# Changing a nanobody against Trichuris major sperm protein

The target is major sperm protein from Trichuris.

Target sequence: MAAQDEVKTQPDKRFSFNAPYSKDQVYAIRLTDDGPKPVMWTIQSTAPDRIKFSAENGYLPPTESTNVTVTLNPFEFKDGLNDRFNIEWINVPDDGPKAFDMEYMQKCDVIKKKVITIHYNL

Starting nanobody, numbered sequentially along the chain: QVQLVESGGGLVQPGGSLRLSCAASGITLSGNTVGWYRQAPGKQRELVARSPDPSFIIYADSVKGRFTISRDNDKSTVYLQMNSLKPEDTAVYYCNIVRWIDGGTTGISSWGQGTQVTVSS

In silico complex, binder last:
Amino acid sequence: MAAQDEVKTQPDKRFSFNAPYSKDQVYAIRLTDDGPKPVMWTIQSTAPDRIKFSAENGYLPPTESTNVTVTLNPFEFKDGLNDRFNIEWINVPDDGPKAFDMEYMQKCDVIKKKVITIHYNL
Amino acid sequence: QVQLVESGGGLVQPGGSLRLSCAASGITLSGNTVGWYRQAPGKQRELVARSPDPSFIIYADSVKGRFTISRDNDKSTVYLQMNSLKPEDTAVYYCNIVRWIDGGTTGISSWGQGTQVTVSS
């Protein structure tokens, strides 16, 4: 059975940051709507105090992509971190909203998700 | 059938505390996302706290340091401890649980009917 993951990401499964952790680091994650319907999406991390996104939500028509800038603020690195991004989305029907709408997304009964693990290179 | 019932709302003076409870039936909490949202009159519903699991908690900036989400899997209950309450915290508070199926890639969202919190002197 084929995967039902309408939102593809680059990187796909693992997102890396690099030592030292004493200054801001700026990267991106690319989201692509690879399904037949538009999506409304959100992105969150386990470390919102130090990981910031240029957009925490958006709307993607089919076949379109967006780059979300990921900024890691300085922090004191400790072993054993188990951080990740959660990307969630809903498929938007043809007669649905044409832009991101949080209330609409919250009212949807069915939500999809993808988890990307964070690796802190030493 | 999933049912979520909030309780613990009420009238409280500024600086006071309340603890909201959300009793869930027909659903387990372990492995599922829990959250609290609120809606003030004339405003859109907004996130207060969301927890995909006990180690993954997101708070709205306006409540960080004052509110704490938690859960008791054995009692199927989600909590929101609200301290240092302010008039701008006045809203109907809603419990939300997302049950993850299909190996964790598809979620089914359920909402409670809400509990009113009013902060005024």

All structures and effects on binding described here come from computational predictions of the complex, not from measurements.

1. What does T105D do in the binder's CDR3 loop? It is predicted to improve binding. Thr105 makes a backbone-to-backbone hydrogen bond with target Lys113, and Asp105 keeps it while adding packing and a salt bridge to that lysine. The charge pairing probably outweighs the cost of sitting near the target's negative Asp5. This mutant becomes the incumbent, the best design so far and the base for further changes.

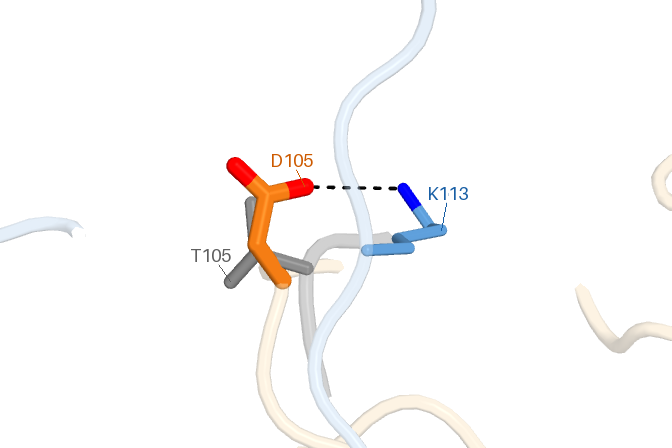
T105D beside target Lys113, with the old side chain gray, the new one orange and target residues blue. Only one of the repeated predictions is pictured each time, with dashes for its possible hydrogen bonds; the text counts only contacts that most of the models share.

2. How does S109R, also in CDR3, fare? It scores above the incumbent and is carried forward. Ser109 pairs its backbone with that of target Asp109. Arginine preserves this bond, lies against target Gln106 and Asp109, and hydrogen-bonds to the backbone of Gln106 and Cys108. It seems to reach main-chain oxygens that serine is too short to use.

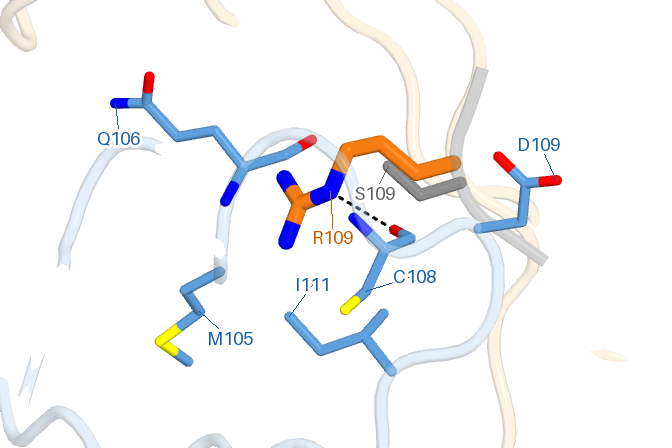
S109R with target Gln106, Cys108 and Asp109.

3. What happens with I58K in CDR2? Predicted affinity is lower, so Ile58 stays. Both side chains touch target Gln44, and lysine adds a salt bridge to target Glu56, but the bridge from binder Asp105 to target Lys113 disappears. A new charge pair need not be a net gain.

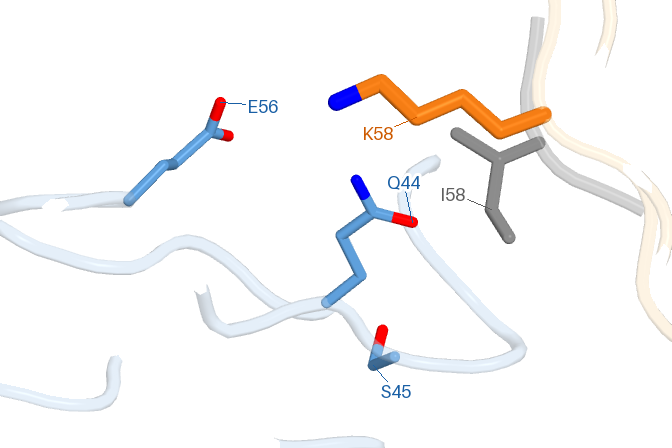
I58K with target Gln44, Ser45 and Glu56.

4. What is the effect of W100F in CDR3? It is predicted to impair binding severely. Trp100 rests against target Ile111 and Lys113, whereas phenylalanine reaches only the lysine, and binder Asp105 loses its salt bridge. The smaller ring probably leaves the hydrophobic Ile111 less well covered.

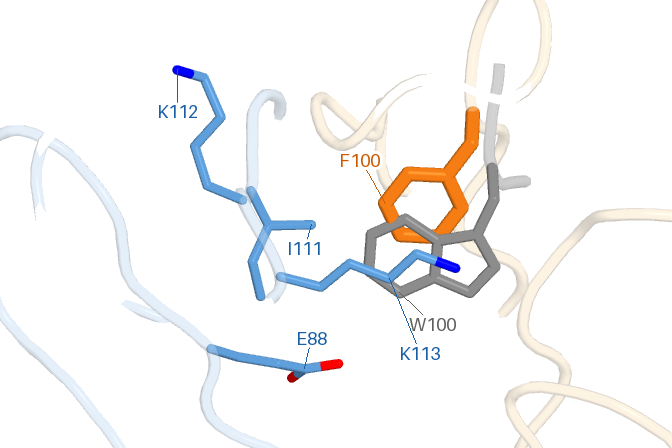
W100F with target Glu88, Ile111, Lys112 and Lys113.

5. Where does R109L leave the design? Far below the incumbent in predicted affinity. Leucine keeps the backbone pairing with target Asp109 and finds nonpolar contacts with Val110 and Ile111, but it cannot hydrogen-bond to the backbone of Gln106 and Cys108. Hydrophobic packing appears to be a poor substitute for polar bonding here.

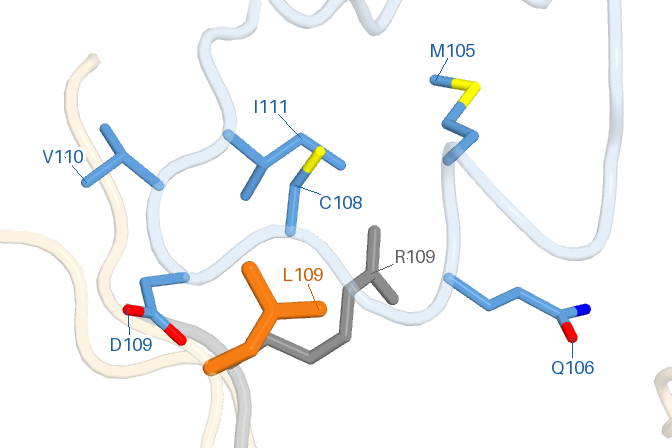
R109L with target Gln106, Cys108, Asp109, Val110 and Ile111.

6. How does F56L in CDR2 compare? It is expected to reduce affinity. Phe56 spreads across target Ser45, Thr46, Arg84 and Asn86, while leucine retains only Thr46 and Arg84. A flat ring may cover this polar patch better than a smaller, branched side chain.

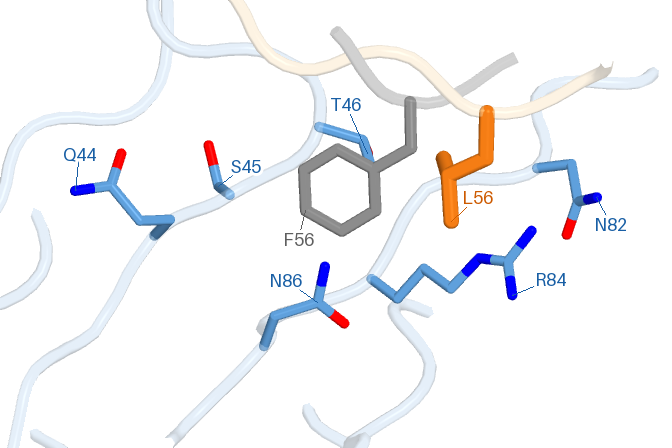
F56L with target Ser45, Thr46, Arg84 and Asn86.

7. What comes of I58Y? The mutant scores below the incumbent. Tyrosine sits against target Gln44 just as isoleucine does, and its ring and hydroxyl find no new partner. The contacts alone do not explain the drop.

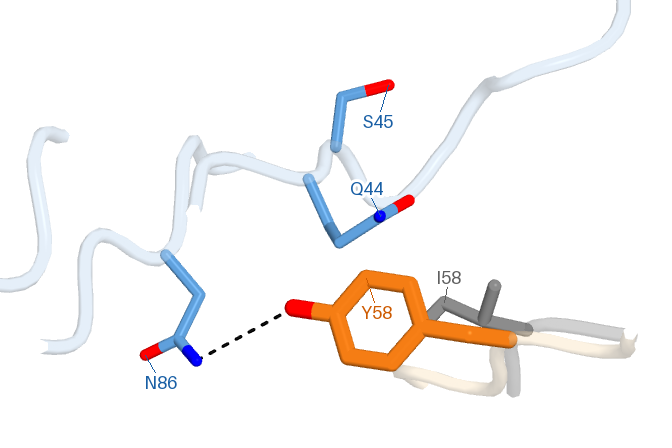
I58Y with target Gln44, Ser45 and Asn86.

8. What does R109G do? It is predicted to be strongly deleterious. Glycine still pairs with the backbone of target Asp109, but arginine's packing and its hydrogen bonds to target Gln106 and Cys108 are gone. The backbone bond appears insufficient by itself, and glycine may also loosen the loop.

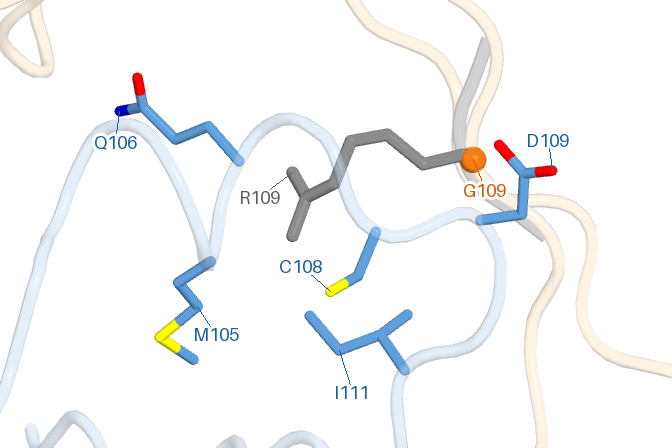
R109G with target Gln106, Cys108 and Asp109.

9. How does the design respond to F56P? Predicted affinity falls sharply. Proline abandons the patch that Phe56 covers and touches target Pro48 instead. Some CDR3 contacts appear, but the salt bridges from binder Asp53 to target Arg84 and from binder Asp105 to target Lys113 both break. Proline's constrained backbone may reshape CDR2 and shift how the whole nanobody sits.

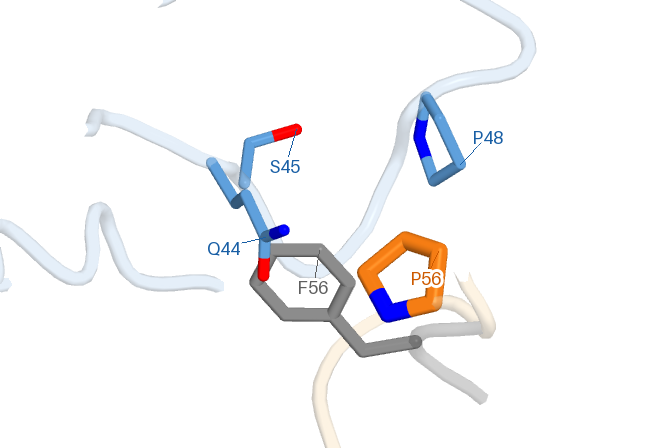
F56P with target Gln44, Ser45 and Pro48, the old binder laid onto the new pose.

10. What about P52L, in the same loop? It is expected to enhance affinity and joins T105D and S109R in the incumbent. Pro52 only grazes target Asn86, whereas leucine settles against it, and a backbone hydrogen bond forms between binder Ser55 and target Arg84. Leucine plausibly fills spare room, and removing proline may also let the loop adjust.

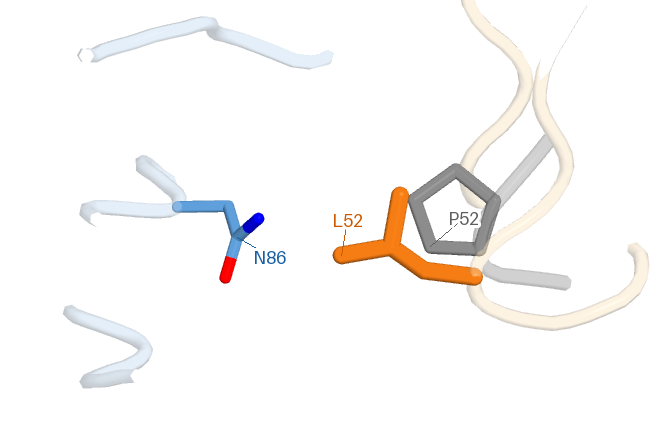
P52L with target Asn86.

11. How does I58V turn out? It is predicted to be neutral, and the incumbent keeps Ile58. Valine is also beta-branched and maintains the contact with target Gln44, which suggests that isoleucine's extra carbon contributes little.

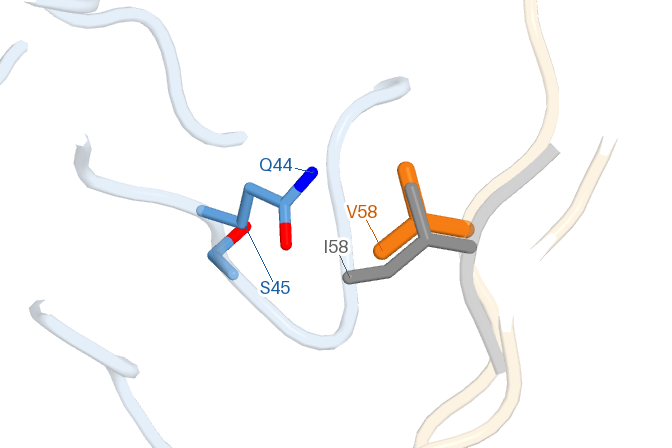
I58V with target Gln44 and Ser45.

12. What follows from F56S? This change is predicted to impair binding. In the incumbent, Phe56 covers target Ser45, Thr46, Arg84, Phe85 and Asn86. Serine trades that packing for a hydrogen bond to Arg84, which in turn loses its links to binder Asp53 and Ser55. Gains elsewhere, including a salt bridge from binder Asp61 to target Lys52, apparently do not compensate.

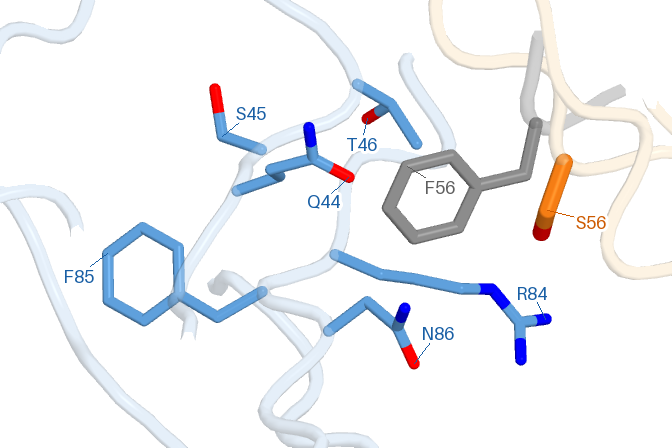
F56S with target Ser45, Thr46, Arg84, Phe85 and Asn86.

13. Where does I58W land? It scores below the incumbent. Despite its size, tryptophan contacts only target Gln44, as isoleucine does. The contacts give no clear cause, although the tyrosine and lysine results also suggest that this position prefers a compact side chain.

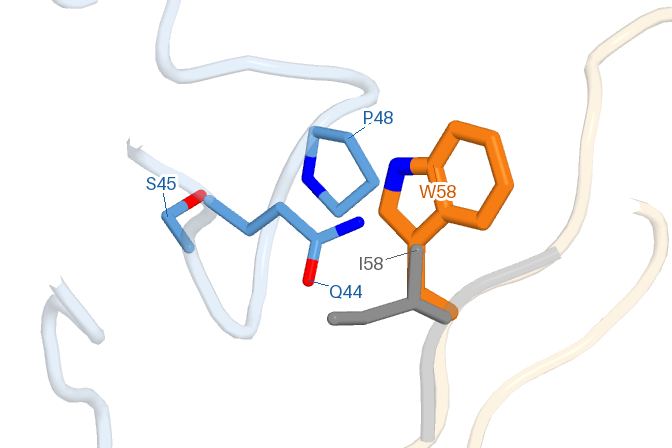
I58W with target Gln44, Ser45 and Pro48.

14. What is the result of F56W? Predicted affinity is lower. Tryptophan touches the same target residues as phenylalanine, but the backbone hydrogen bond between binder Ser55 and target Arg84 is lost. The larger ring may nudge the loop out of its preferred position.

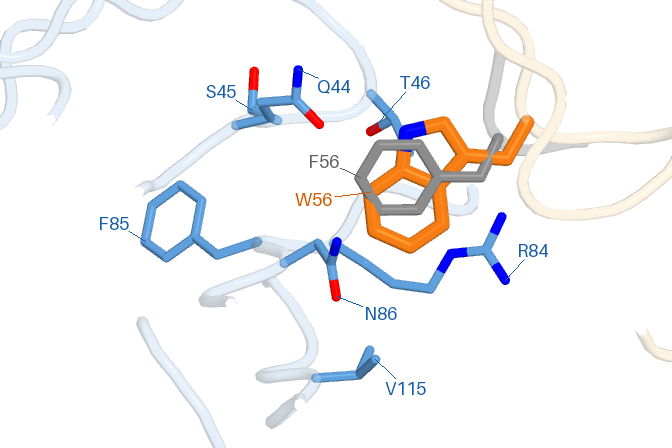
F56W with target Ser45, Thr46, Arg84, Phe85 and Asn86.

15. How does R109N fare? It scores about level with the incumbent, so Arg109 stays. Asparagine loses the hydrogen bond to target Gln106 but keeps the one to the Cys108 backbone, along with the pairing and packing at Asp109. Serine, leucine and glycine all lack that Cys108 bond, so it probably matters more than positive charge or length.

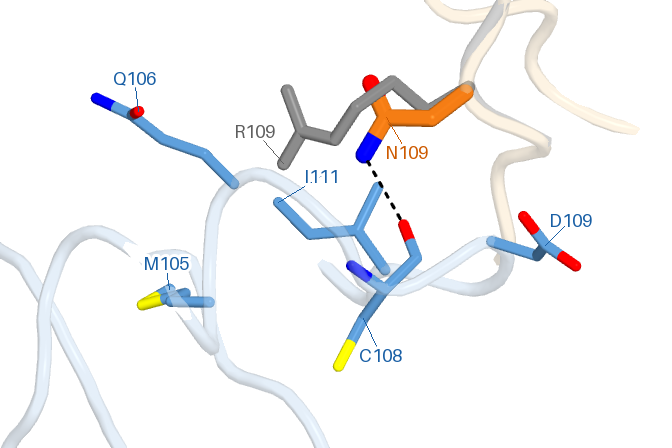
R109N with target Gln106, Cys108 and Asp109.

16. What happens with F56H? The change is predicted to be deleterious. Histidine stays against target Thr46 and Arg84 and hydrogen-bonds to Asn82, but gives up Ser45, Phe85 and Asn86. Binder Ser55 also loses its hydrogen bonds to Arg84. Broad coverage again seems more valuable here than a new polar bond.

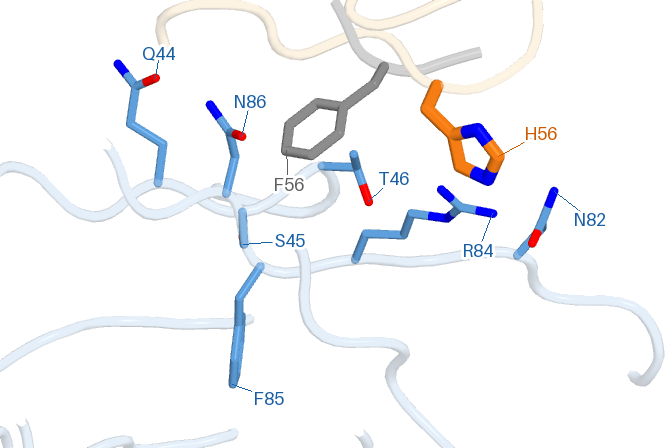
F56H with target Thr46, Asn82, Arg84 and Asn86.

17. What does W100L do? It is expected to reduce affinity greatly. Like phenylalanine, leucine keeps target Lys113 and loses Ile111. Binder Val98 also parts from Ile111, and binder Asp105 loses its packing and salt bridge with Lys113. New contacts from binder Thr106 and Arg109 do not make up the difference, suggesting that tryptophan both covers the target and supports its CDR3 neighbours.

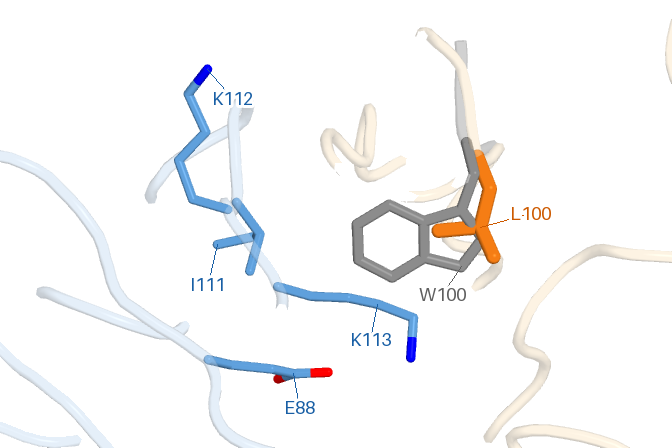
W100L with target Glu88, Ile111, Lys112 and Lys113.

18. How does L52N compare? It scores below the incumbent. Asparagine gives up leucine's contact with target Asn86 and merely brushes Lys113. Nearby packing shifts, and target Arg84 loses its salt bridge to binder Asp53 and a hydrogen bond to binder Ser55. Leucine's benefit therefore seems to involve its own packing, beyond the removal of proline.

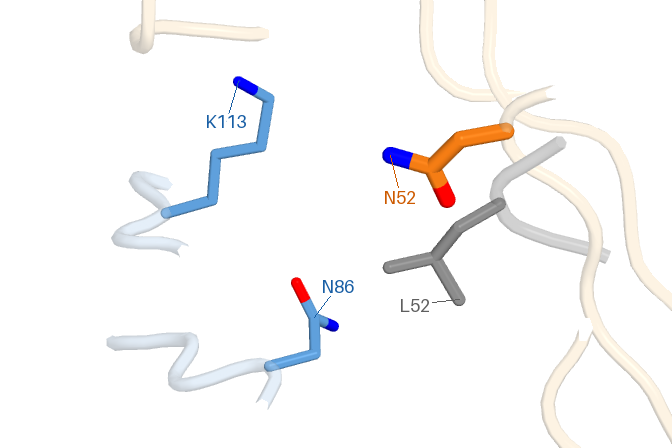
L52N with target Asn86 and Lys113.

The best design is mutant 10, which carries P52L, T105D and S109R. It scores far above the starting nanobody, and its interface is predicted with confidence.

Final sequence: QVQLVESGGGLVQPGGSLRLSCAASGITLSGNTVGWYRQAPGKQRELVARSLDPSFIIYADSVKGRFTISRDNDKSTVYLQMNSLKPEDTAVYYCNIVRWIDGGDTGIRSWGQGTQVTVSS

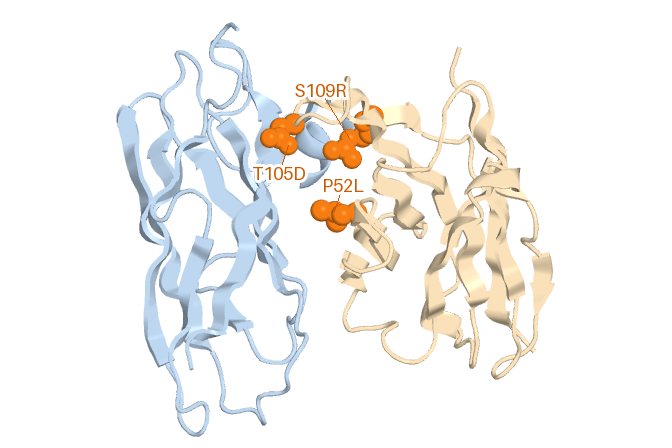
The final complex, with the target pale blue, the binder pale orange and the side chains from P52L, T105D and S109R as orange spheres.

Against this target, the predictions favor a CDR3 that pairs its backbone with target Asp109, Ile111 and Lys113 and reinforces that pairing with side chains. Binder position 100 needs tryptophan to span Ile111 and Lys113. Position 105 benefits from aspartate opposite Lys113, and position 109 from a hydrogen-bond donor, arginine or asparagine, that reaches the target's Cys108 backbone.

In CDR2, they favor well-fitted nonpolar side chains: leucine at 52 against target Asn86, phenylalanine at 56 across the patch around Thr46 and Arg84, and isoleucine or valine at 58 beside Gln44. These sit alongside salt bridges from binder Arg50 to target Glu88 and from binder Asp53 to target Arg84, which no mutant tests directly.

The changes most strongly disfavored are a smaller side chain at binder position 100, leucine or glycine at 109, and proline at 56. The predictions also argue against long or bulky residues at 58, asparagine at 52, and any of the other tested replacements for Phe56, even those that add a hydrogen bond.